Mutations in an antibody Fv modelled against the PH domain of human pleckstrin homology domain-containing family F member 2

Target sequence: VLIGEGVLTKLCRKKPKARQFFLFNDILVYGNIVIQKKKYNKQHIIPLENVTIDSIKDEGDLRNGWLIKTPTKSFAVYAATATEKSEWMNHINKCVT

Starting Fv: VH: QVQLVQSGAEVKKPGASVKVSCKVSGYTDDIAAMHWVRQAPGKGLEWMGGFNLILRKSIYAQKFQGRVTMTEDTSTDTAYMELSSLRSEDTAVYYCATSPWIELSSSAFAPWGQGTLVTVSS VL: QSVVTQPPSVSAAPGQKVTISCSGSSSNIGKNGVSWYQQLPGTAPKLLIYDNNKRPSGIPDRFSGSKSGTSATLGITGLQTGDEADYYCGTYDSSLKGNVFGGGTKLTVL

This is the structural model for those sequences.
């Protein structure tokens, strides 16, 4: 069941990148934003089992962020507003508990 | 296929510095941190520190604080470890290794570089 | 001295099982995930187990890991002569704020 969706900024090694995220009750999915509808981007599917999240302190231009830790990797994402961050973290926490 | 290729062996005198390079090829977004581990001849593995490639922050083992600097040149995909004030007991093979976790407390390293022998002799 | 300890050596015959222990404390193994590495002579370490009991792709299931309290164990079944190597556990120590390795265990296959 789809819980929510939106664009978050994901930190990557060279530069931050916008990614489309979809939260389902049991998985989190993200991929490249489809700009021209003809391009299918590589999707990443993360089972929520054993996922944890932690808030990240605001620092300079990097604001409203949290860490997503999975059994195979971790990454940081940033929302446009503090309200959006809070809503995302609350929804993810409900799915992982 | 992420591969880590390190610079060649070095011979240094006591008091000198050494800077070991670790070039990443086959980069993916899943590489989040670079760790440096050394092994003296006949001895075990010793963690020296890590550099978060995403947040660009480092943490060093207490033993090496003040003597070690870990950096990364994003334009060349090359990480560096510099150790200063070398002593004979710094003779070791120095390895770089990656981690897919941003937090340095997630202690699992793969892949590893091939190692760089640094010999400190007078 | 490492804050996590391993026996210096273990041995077993081909085809048998061996276990290698890693003993720590509440600030390291008791709190944080444990990894295991194999180091064949003259080579870099290779990750066998992470997060206590997970195998990376390409590691056969005859390698297993577990953790209880402040101790961790690597299990190797169906021993082969190619398994002769040094084995290291690793974890994060929250008091030292750094990663630590055990002293290593030499496995001999008799």
């Amino acid at each position: 069941v789809l819980i929510g969706e939106g664009v978050l900024t994901k930190l990557c090694r060279k530069k931050p990148k916008a990614r489309q995220f979809f939260l389902f009750n049991d998985i989190l999915v993200y991929g490249n934003i489809v700009i021209q509808k003809k391009k299918y981007n590589k999707q990443h599917i993360i089972p929520l089992e054993n996922v944890t999240i932690d808030s990240i302190k605001d620092e300079g231009d990097l604001r409203n962020g949290w860490l997503i830790k999975t059994p195979t990797k971790s990454f940081a994402v940033y929302a446009a507003t503090a309200t959006e961050k809070s809503e995302w973290m609350n929804h993810i926490n409900k799915c992982v508990t | 296929q992420v591969q880590l290729v390190q610079s060649g062996a070095e011979v240094k005198k006591p008091g000198a510095s050494v800077k070991v390079s670790c070039k990443v090829s086959g980069y993916t977004d899943d590489i989040a941190a670079m760790h440096w581990v050394r092994q003296a001849p006949g001895k075990g593995l010793e963690w020296m520190g890590g550099f978060n490639l995403i947040l660009r922050k480092s943490i060093y083992a207490q033993k090496f604080q003040g003597r070690v600097t870990m950096t990364e040149d994003t334009s060349t995909d090359t990480a560096y470890m510099e150790l200063s004030s070398l002593r004979s007991e710094d003779t070791a093979v120095y390895y770089c290794a990656t981690s897919p976790w941003i937090e340095l407390s997630s202690s699992a390293f793969a892949p590893w570089g091939q190692g760089t022998l640094v010999t400190v002799s007078s | 001295q490492s804050v996590v300890t391993q026996p210096p050596s273990v041995s077993a015959a081909p085809g048998q099982k061996v276990t290698i222990s890693c003993s720590g404390s509440s600030s390291n193994i008791g709190k944080n995930g444990v990894s295991w590495y194999q180091q064949l002579p003259g080579t870099a370490p290779k990750l066998l187990i992470y997060d206590n009991n997970k195998r990376p792709s390409g590691i056969p299931d005859r390698f297993s890991g577990s953790k209880s309290g402040t101790s961790a164990t690597l299990g190797i079944t169906g021993l082969q002569t190619g398994d002769e190597a040094d084995y290291y556990c690793g974890t994060y120590d929250s008091s030292l704020k750094g990663n630590v390795f055990g002293g290593g265990t030499k496995l001999t296959v008799l």

The site comprised a basic stretch of the target from Lys10 to Arg19, and a strand, turn and strand from Leu67 to Ala76. Residues labelled heavy or light belong to the antibody, numbered sequentially along each chain, and all others belong to the target. All structures, gains, losses and neutral effects were estimated by computation, not measured. Each mutant was compared with the reference, the best design up to that point.

The first mutant combined heavy Ile54 to Gly with heavy Ile102 to Glu. In CDR-H2, Ile54 had rested against Leu11, Cys12 and Arg13; in CDR-H3, Ile102 had contacted Leu67, Ser74, Phe75 and Ala76. Predicted binding was reduced. No reliable complex emerged, so lost nonpolar packing was only a plausible cause.

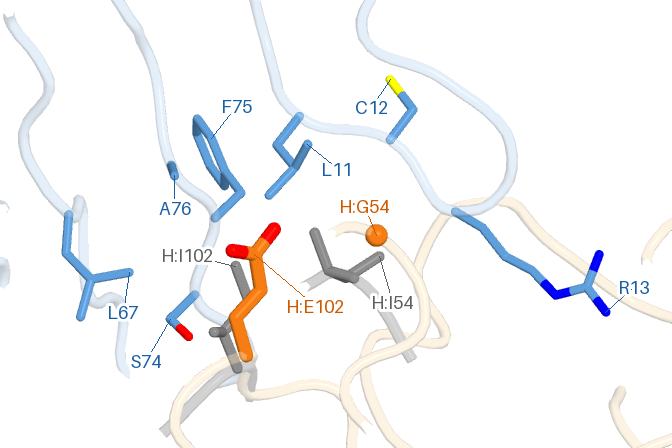
Heavy Ile54 to Gly and Ile102 to Glu near Leu11 and Phe75, with old side chains gray, new ones orange and target residues blue. In every panel, a dashed line is a polar contact in that particular model; the text goes by what most predictions agree on, which may be fewer bonds.

Heavy Trp101 to Tyr was paired with heavy Glu103 to Phe. Trp101 had hydrogen-bonded to the Thr70 backbone and covered Pro71 through Ser74, while Glu103 had lain against Lys69 and hydrogen-bonded to Ser74. The result was a large predicted loss. The binding mode was uncertain, although Phe could not have kept the side-chain hydrogen bonding of Glu.

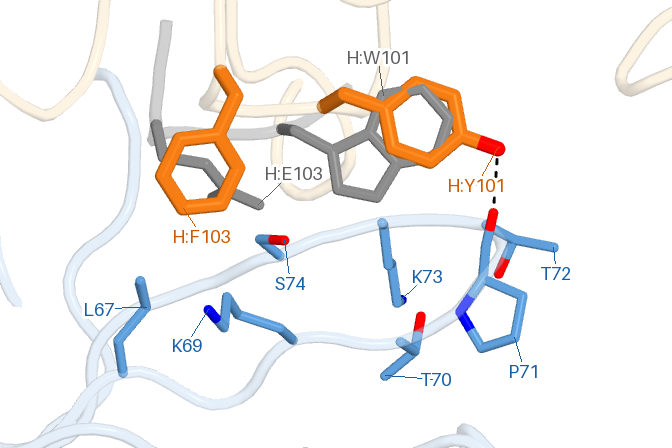
Heavy Trp101 to Tyr and Glu103 to Phe beside Lys69 through Ser74.

Heavy Asp30 to Lys, at a CDR-H1 residue salt-bridged to Lys73, was combined with heavy Glu103 to Ile, at the Lys69 and Ser74 contact. The pair was predicted to destabilize the complex greatly. Again no dependable structure resulted, but losing acids beside target lysines probably weakened charge complementarity.

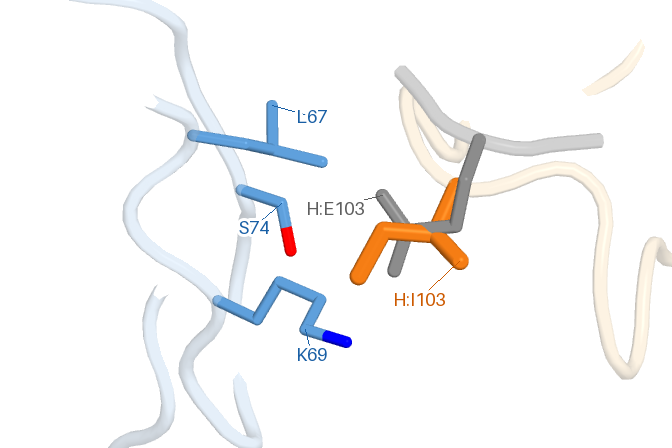
Heavy Glu103 to Ile with Leu67, Lys69 and Ser74.

Heavy Pro100, which touched Thr72 and Lys73 and shared a backbone hydrogen bond with Ser74, was changed to Lys. This was expected to reduce affinity. Lys kept the Lys73 contact and the hydrogen bond but missed Thr72. Losing proline's rigidity may have been costly in this particular loop sequence.

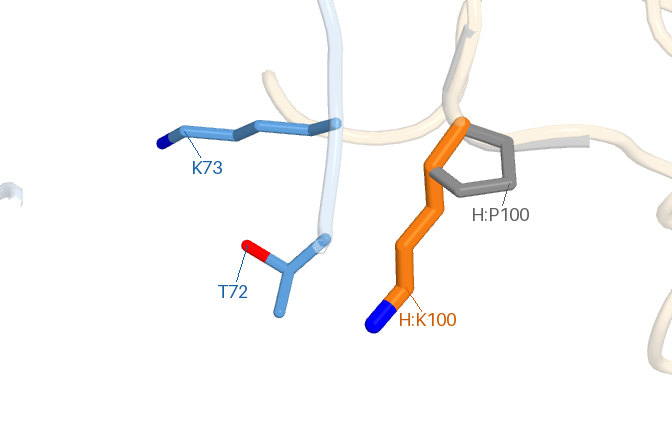
Heavy Pro100 to Lys with Thr72 and Lys73.

Heavy Leu55 to Phe altered a CDR-H2 residue that only grazed Leu11. Predicted binding was improved, and the mutant became the reference. Phe packed against Leu11 and Ala76, while heavy Ile102 gave up its Ala76 contact. The larger ring probably covered nonpolar surface that Leu had hardly reached.

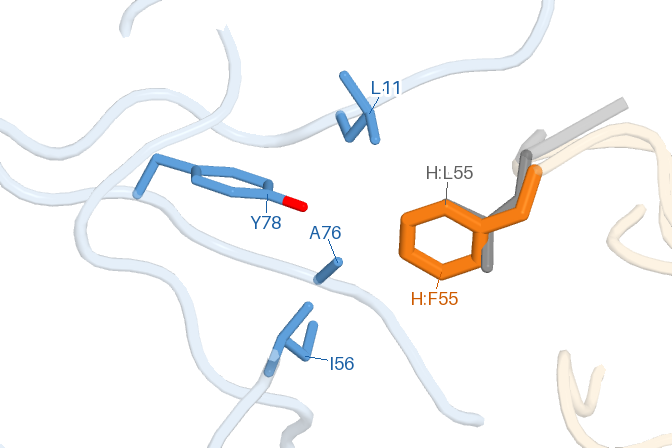
Heavy Leu55 to Phe with Leu11, Ile56, Ala76 and Tyr78.

Heavy Leu53, which lay against Arg13, was changed to Met. Predicted binding was essentially unchanged, and Leu was retained. Met made the same contact, suggesting that either nonpolar side chain could rest along the arginine.

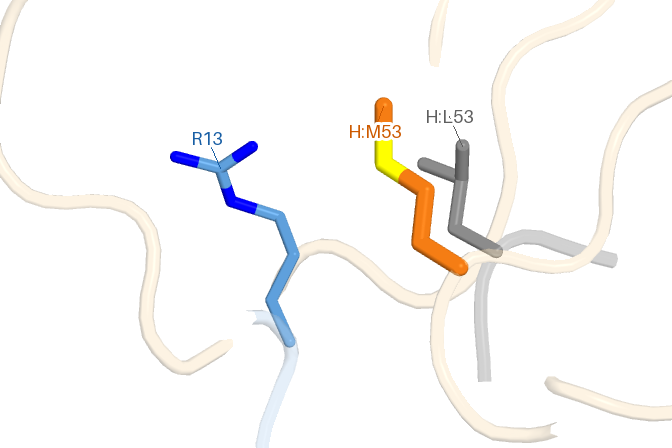
Heavy Leu53 to Met with Arg13.

Heavy Trp101 to Tyr was then tested alone, replacing the indole that spanned Thr70 to Ser74. The predicted effect was neutral, and the reference stood. Tyr hydrogen-bonded to the backbone of Pro71 instead of Thr70 and packed on Thr72 through Ser74. This tolerance pointed to heavy Glu103 to Phe as the likelier cause of the earlier paired loss.

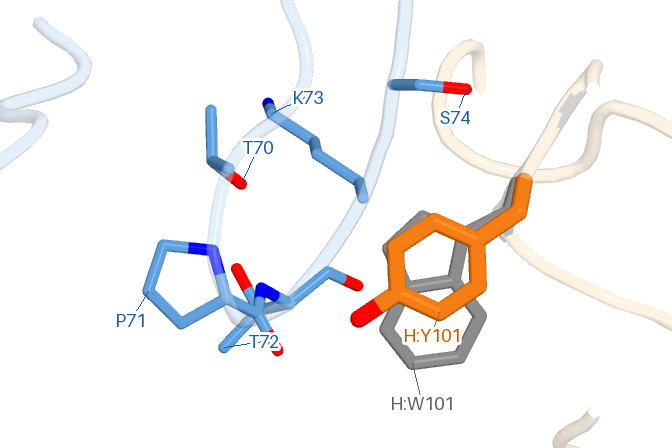
Heavy Trp101 to Tyr with Thr70 through Ser74.

Heavy Trp101 to His, at the same turn, was combined with light Asp51 to Leu, at a CDR-L2 position with no persistent target contact. The pair was predicted to stabilize the complex, and both were carried forward. His touched only Thr72 and Lys73, but light Leu51 and light Lys54 now met Pro71. Nonpolar cover of that proline may have outweighed the lost tryptophan contacts, although neither mutation was isolated.

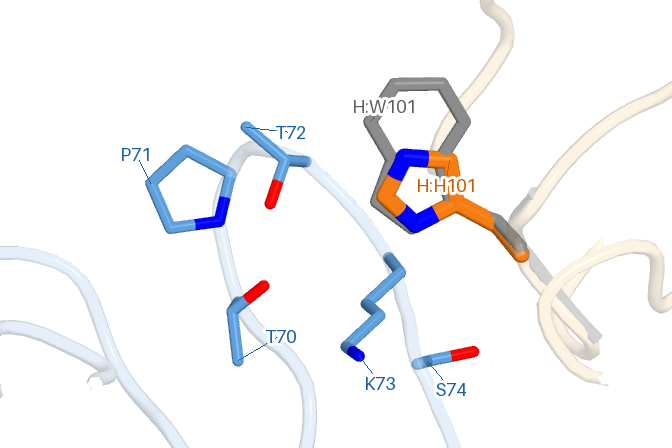
Heavy Trp101 to His with Thr70 through Ser74.

Heavy Glu103 to Asp shortened the acid that contacted Lys69 and Ser74. A predicted loss followed. Asp scarcely reached either residue, and a new hydrogen bond from heavy His101 to Ser74 did not make up the difference. Reach therefore appeared to matter even when charge was conserved.

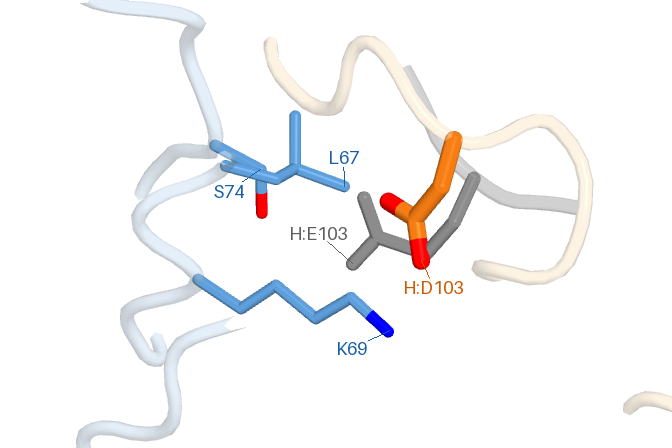
Heavy Glu103 to Asp with Leu67, Lys69 and Ser74.

Heavy Asp30 to Trp was paired with light Tyr50 to Thr. Asp30 had formed the Lys73 salt bridge, and Tyr50, a framework residue, had packed on Pro71 and Thr72. Predicted binding was reduced. Trp lay against Thr72 and Lys73 but offered no countercharge, while Thr fell out of contact and light Lys54 left Pro71. Either mutation could have been responsible.

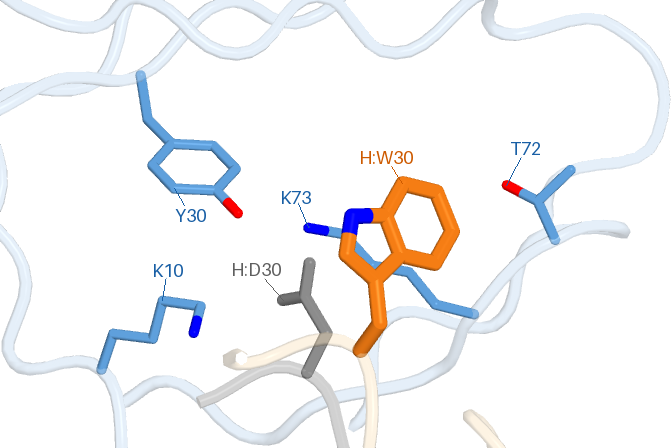
Heavy Asp30 to Trp with Lys10, Tyr30, Thr72 and Lys73.

Light Tyr50 to Glu replaced the same ring over Pro71 and Thr72, with no accompanying mutation. It was expected to reduce affinity. Glu only brushed Pro71, and light Lys54 again lost that contact. A carboxylate was probably a poor match for this uncharged turn, despite the basic residues nearby.

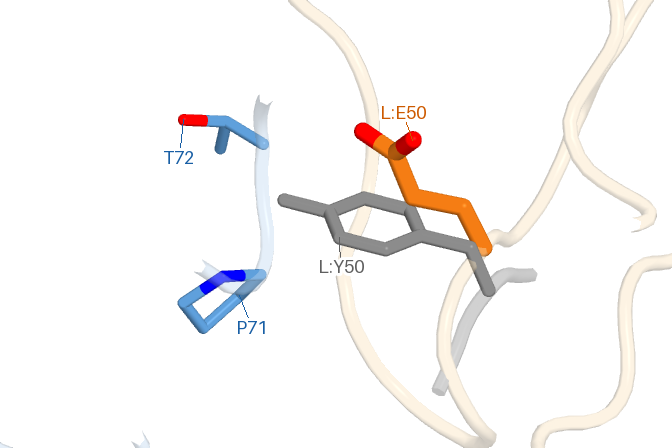
Light Tyr50 to Glu with Pro71 and Thr72.

Heavy Tyr27 to Gln was combined with heavy Ile102 to Ser. Tyr27, in CDR-H1, had packed against and hydrogen-bonded to Arg13, and Ile102 had packed on Leu67 and Phe75. The predicted loss was large. Gln made no lasting contact, Ser kept only the backbone hydrogen bond to Ser74, and heavy Asp29 lost its Lys17 salt bridge. Stripping packing from both parts of the site probably explained the size of the effect.

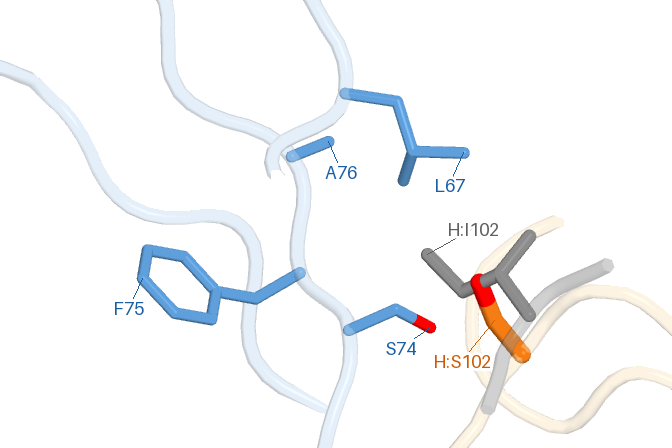
Heavy Ile102 to Ser with Leu67, Ser74, Phe75 and Ala76.

Heavy Ile54 to Pro, at the contact with Leu11 through Arg13, was paired with light Tyr50 to Leu, over Pro71 and Thr72. Predicted binding remained about the same, and neither was kept. Pro still met Leu11 and Cys12, Leu barely reached Pro71, and heavy Phe55 gained a contact with Leu62. Nonpolar replacements seemed tolerable, although opposing effects could have cancelled.

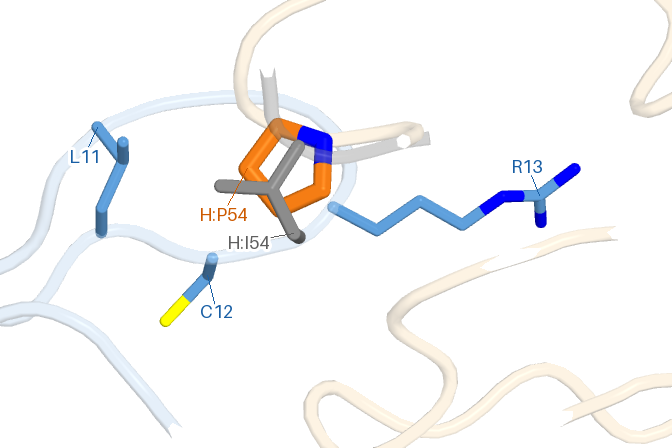
Heavy Ile54 to Pro with Leu11, Cys12 and Arg13.

Heavy Phe55 to Leu and heavy His101 to Tyr replaced residues packed on Leu11 and on Thr72 and Lys73, respectively. Together they were predicted to destabilize the complex. Tyr added packing and a hydrogen bond at Pro71, but Leu again only grazed Leu11. Given the earlier gain from Phe55 alone, its removal was the likelier cause.

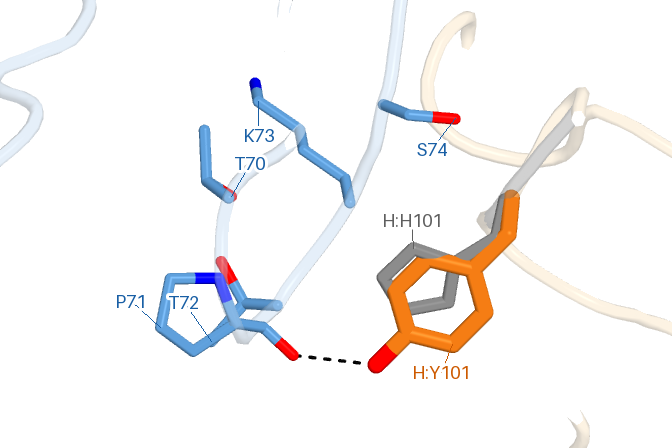
Heavy His101 to Tyr with Thr70 through Ser74.

Heavy Pro100 to Lys, at the contact with Thr72 through Ser74, was combined with heavy Ala108 to Asn, at a CDR-H3 position with no regular target contact. This gave a predicted gain, and both entered the reference. Lys contacted Lys73 and Ser74 as it had before, and Asn stayed off the target, so the contacts did not explain the result. Asn108, or the mutations adopted since Lys100 was first tested, may have altered the loop's preferred shape.

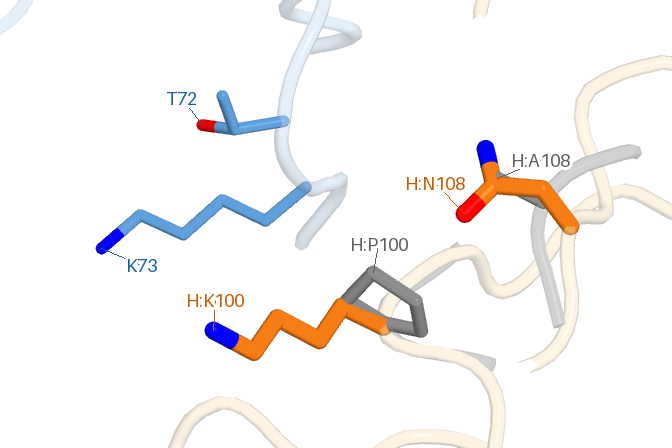
Heavy Pro100 to Lys and Ala108 to Asn with Thr72 and Lys73.

Heavy Ile102, packed on Leu67 and Phe75, was changed to Met. The mutation was expected to have little effect on affinity and was not adopted. Met kept Phe75 and the backbone hydrogen bond to Ser74 while exchanging Leu67 for Ala76, apparently an even trade of nonpolar contacts.

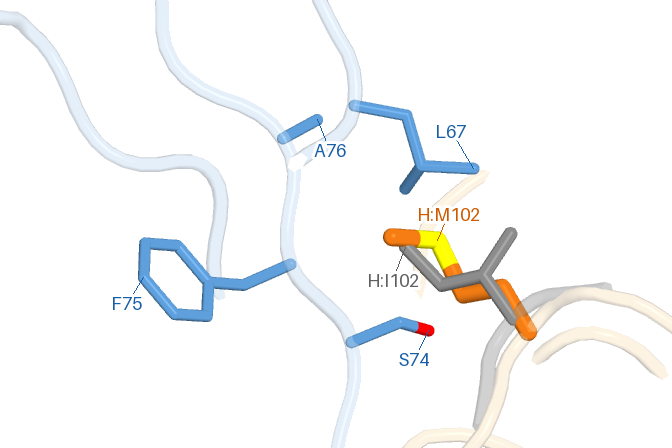
Heavy Ile102 to Met with Leu67, Ser74, Phe75 and Ala76.

The best design carried heavy Phe55, Lys100, His101 and Asn108, together with light Leu51. Its predicted binding was greatly improved over the start, and its interface was modelled with confidence.

Final Fv: VH: QVQLVQSGAEVKKPGASVKVSCKVSGYTDDIAAMHWVRQAPGKGLEWMGGFNLIFRKSIYAQKFQGRVTMTEDTSTDTAYMELSSLRSEDTAVYYCATSKHIELSSSNFAPWGQGTLVTVSS VL: QSVVTQPPSVSAAPGQKVTISCSGSSSNIGKNGVSWYQQLPGTAPKLLIYLNNKRPSGIPDRFSGSKSGTSATLGITGLQTGDEADYYCGTYDSSLKGNVFGGGTKLTVL

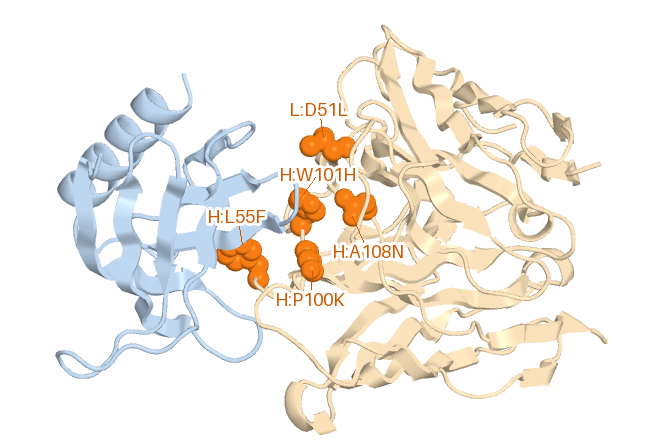
The final complex, with the target pale blue, the Fv pale orange and side chains that differ from the start as orange spheres.

Overall, the predictions favored nonpolar packing bordered by well-placed acids. In CDR-H3, they favored Ile or Met at heavy 102 against Phe75, and Glu at heavy 103 to reach Lys69 and Ser74, with the backbone at heavy 100 and 102 hydrogen-bonding to Ser74. Heavy 101 accepted Trp, Tyr or His, whereas Lys100 was favored only in the later background with Asn108. Around Leu11 to Arg13, the preferred residues were Phe at heavy 55, nonpolar side chains at heavy 53 and 54, and Tyr at heavy 27. Pro71 was best covered by light Tyr50 and Leu51.

The final model also paired heavy Asp30 with Lys73, heavy Asp29 with Lys17 and Arg19, and heavy Glu72 and Asp77 with Arg13, although of these acids only Asp30 was varied. The predictions argued against shortening heavy Glu103 or placing an acid at light 50. On the weaker evidence of paired mutations, they also disfavored removing the acids at heavy 30 and 103, Gly at heavy 54, Gln at heavy 27, and polar or charged residues at heavy 102.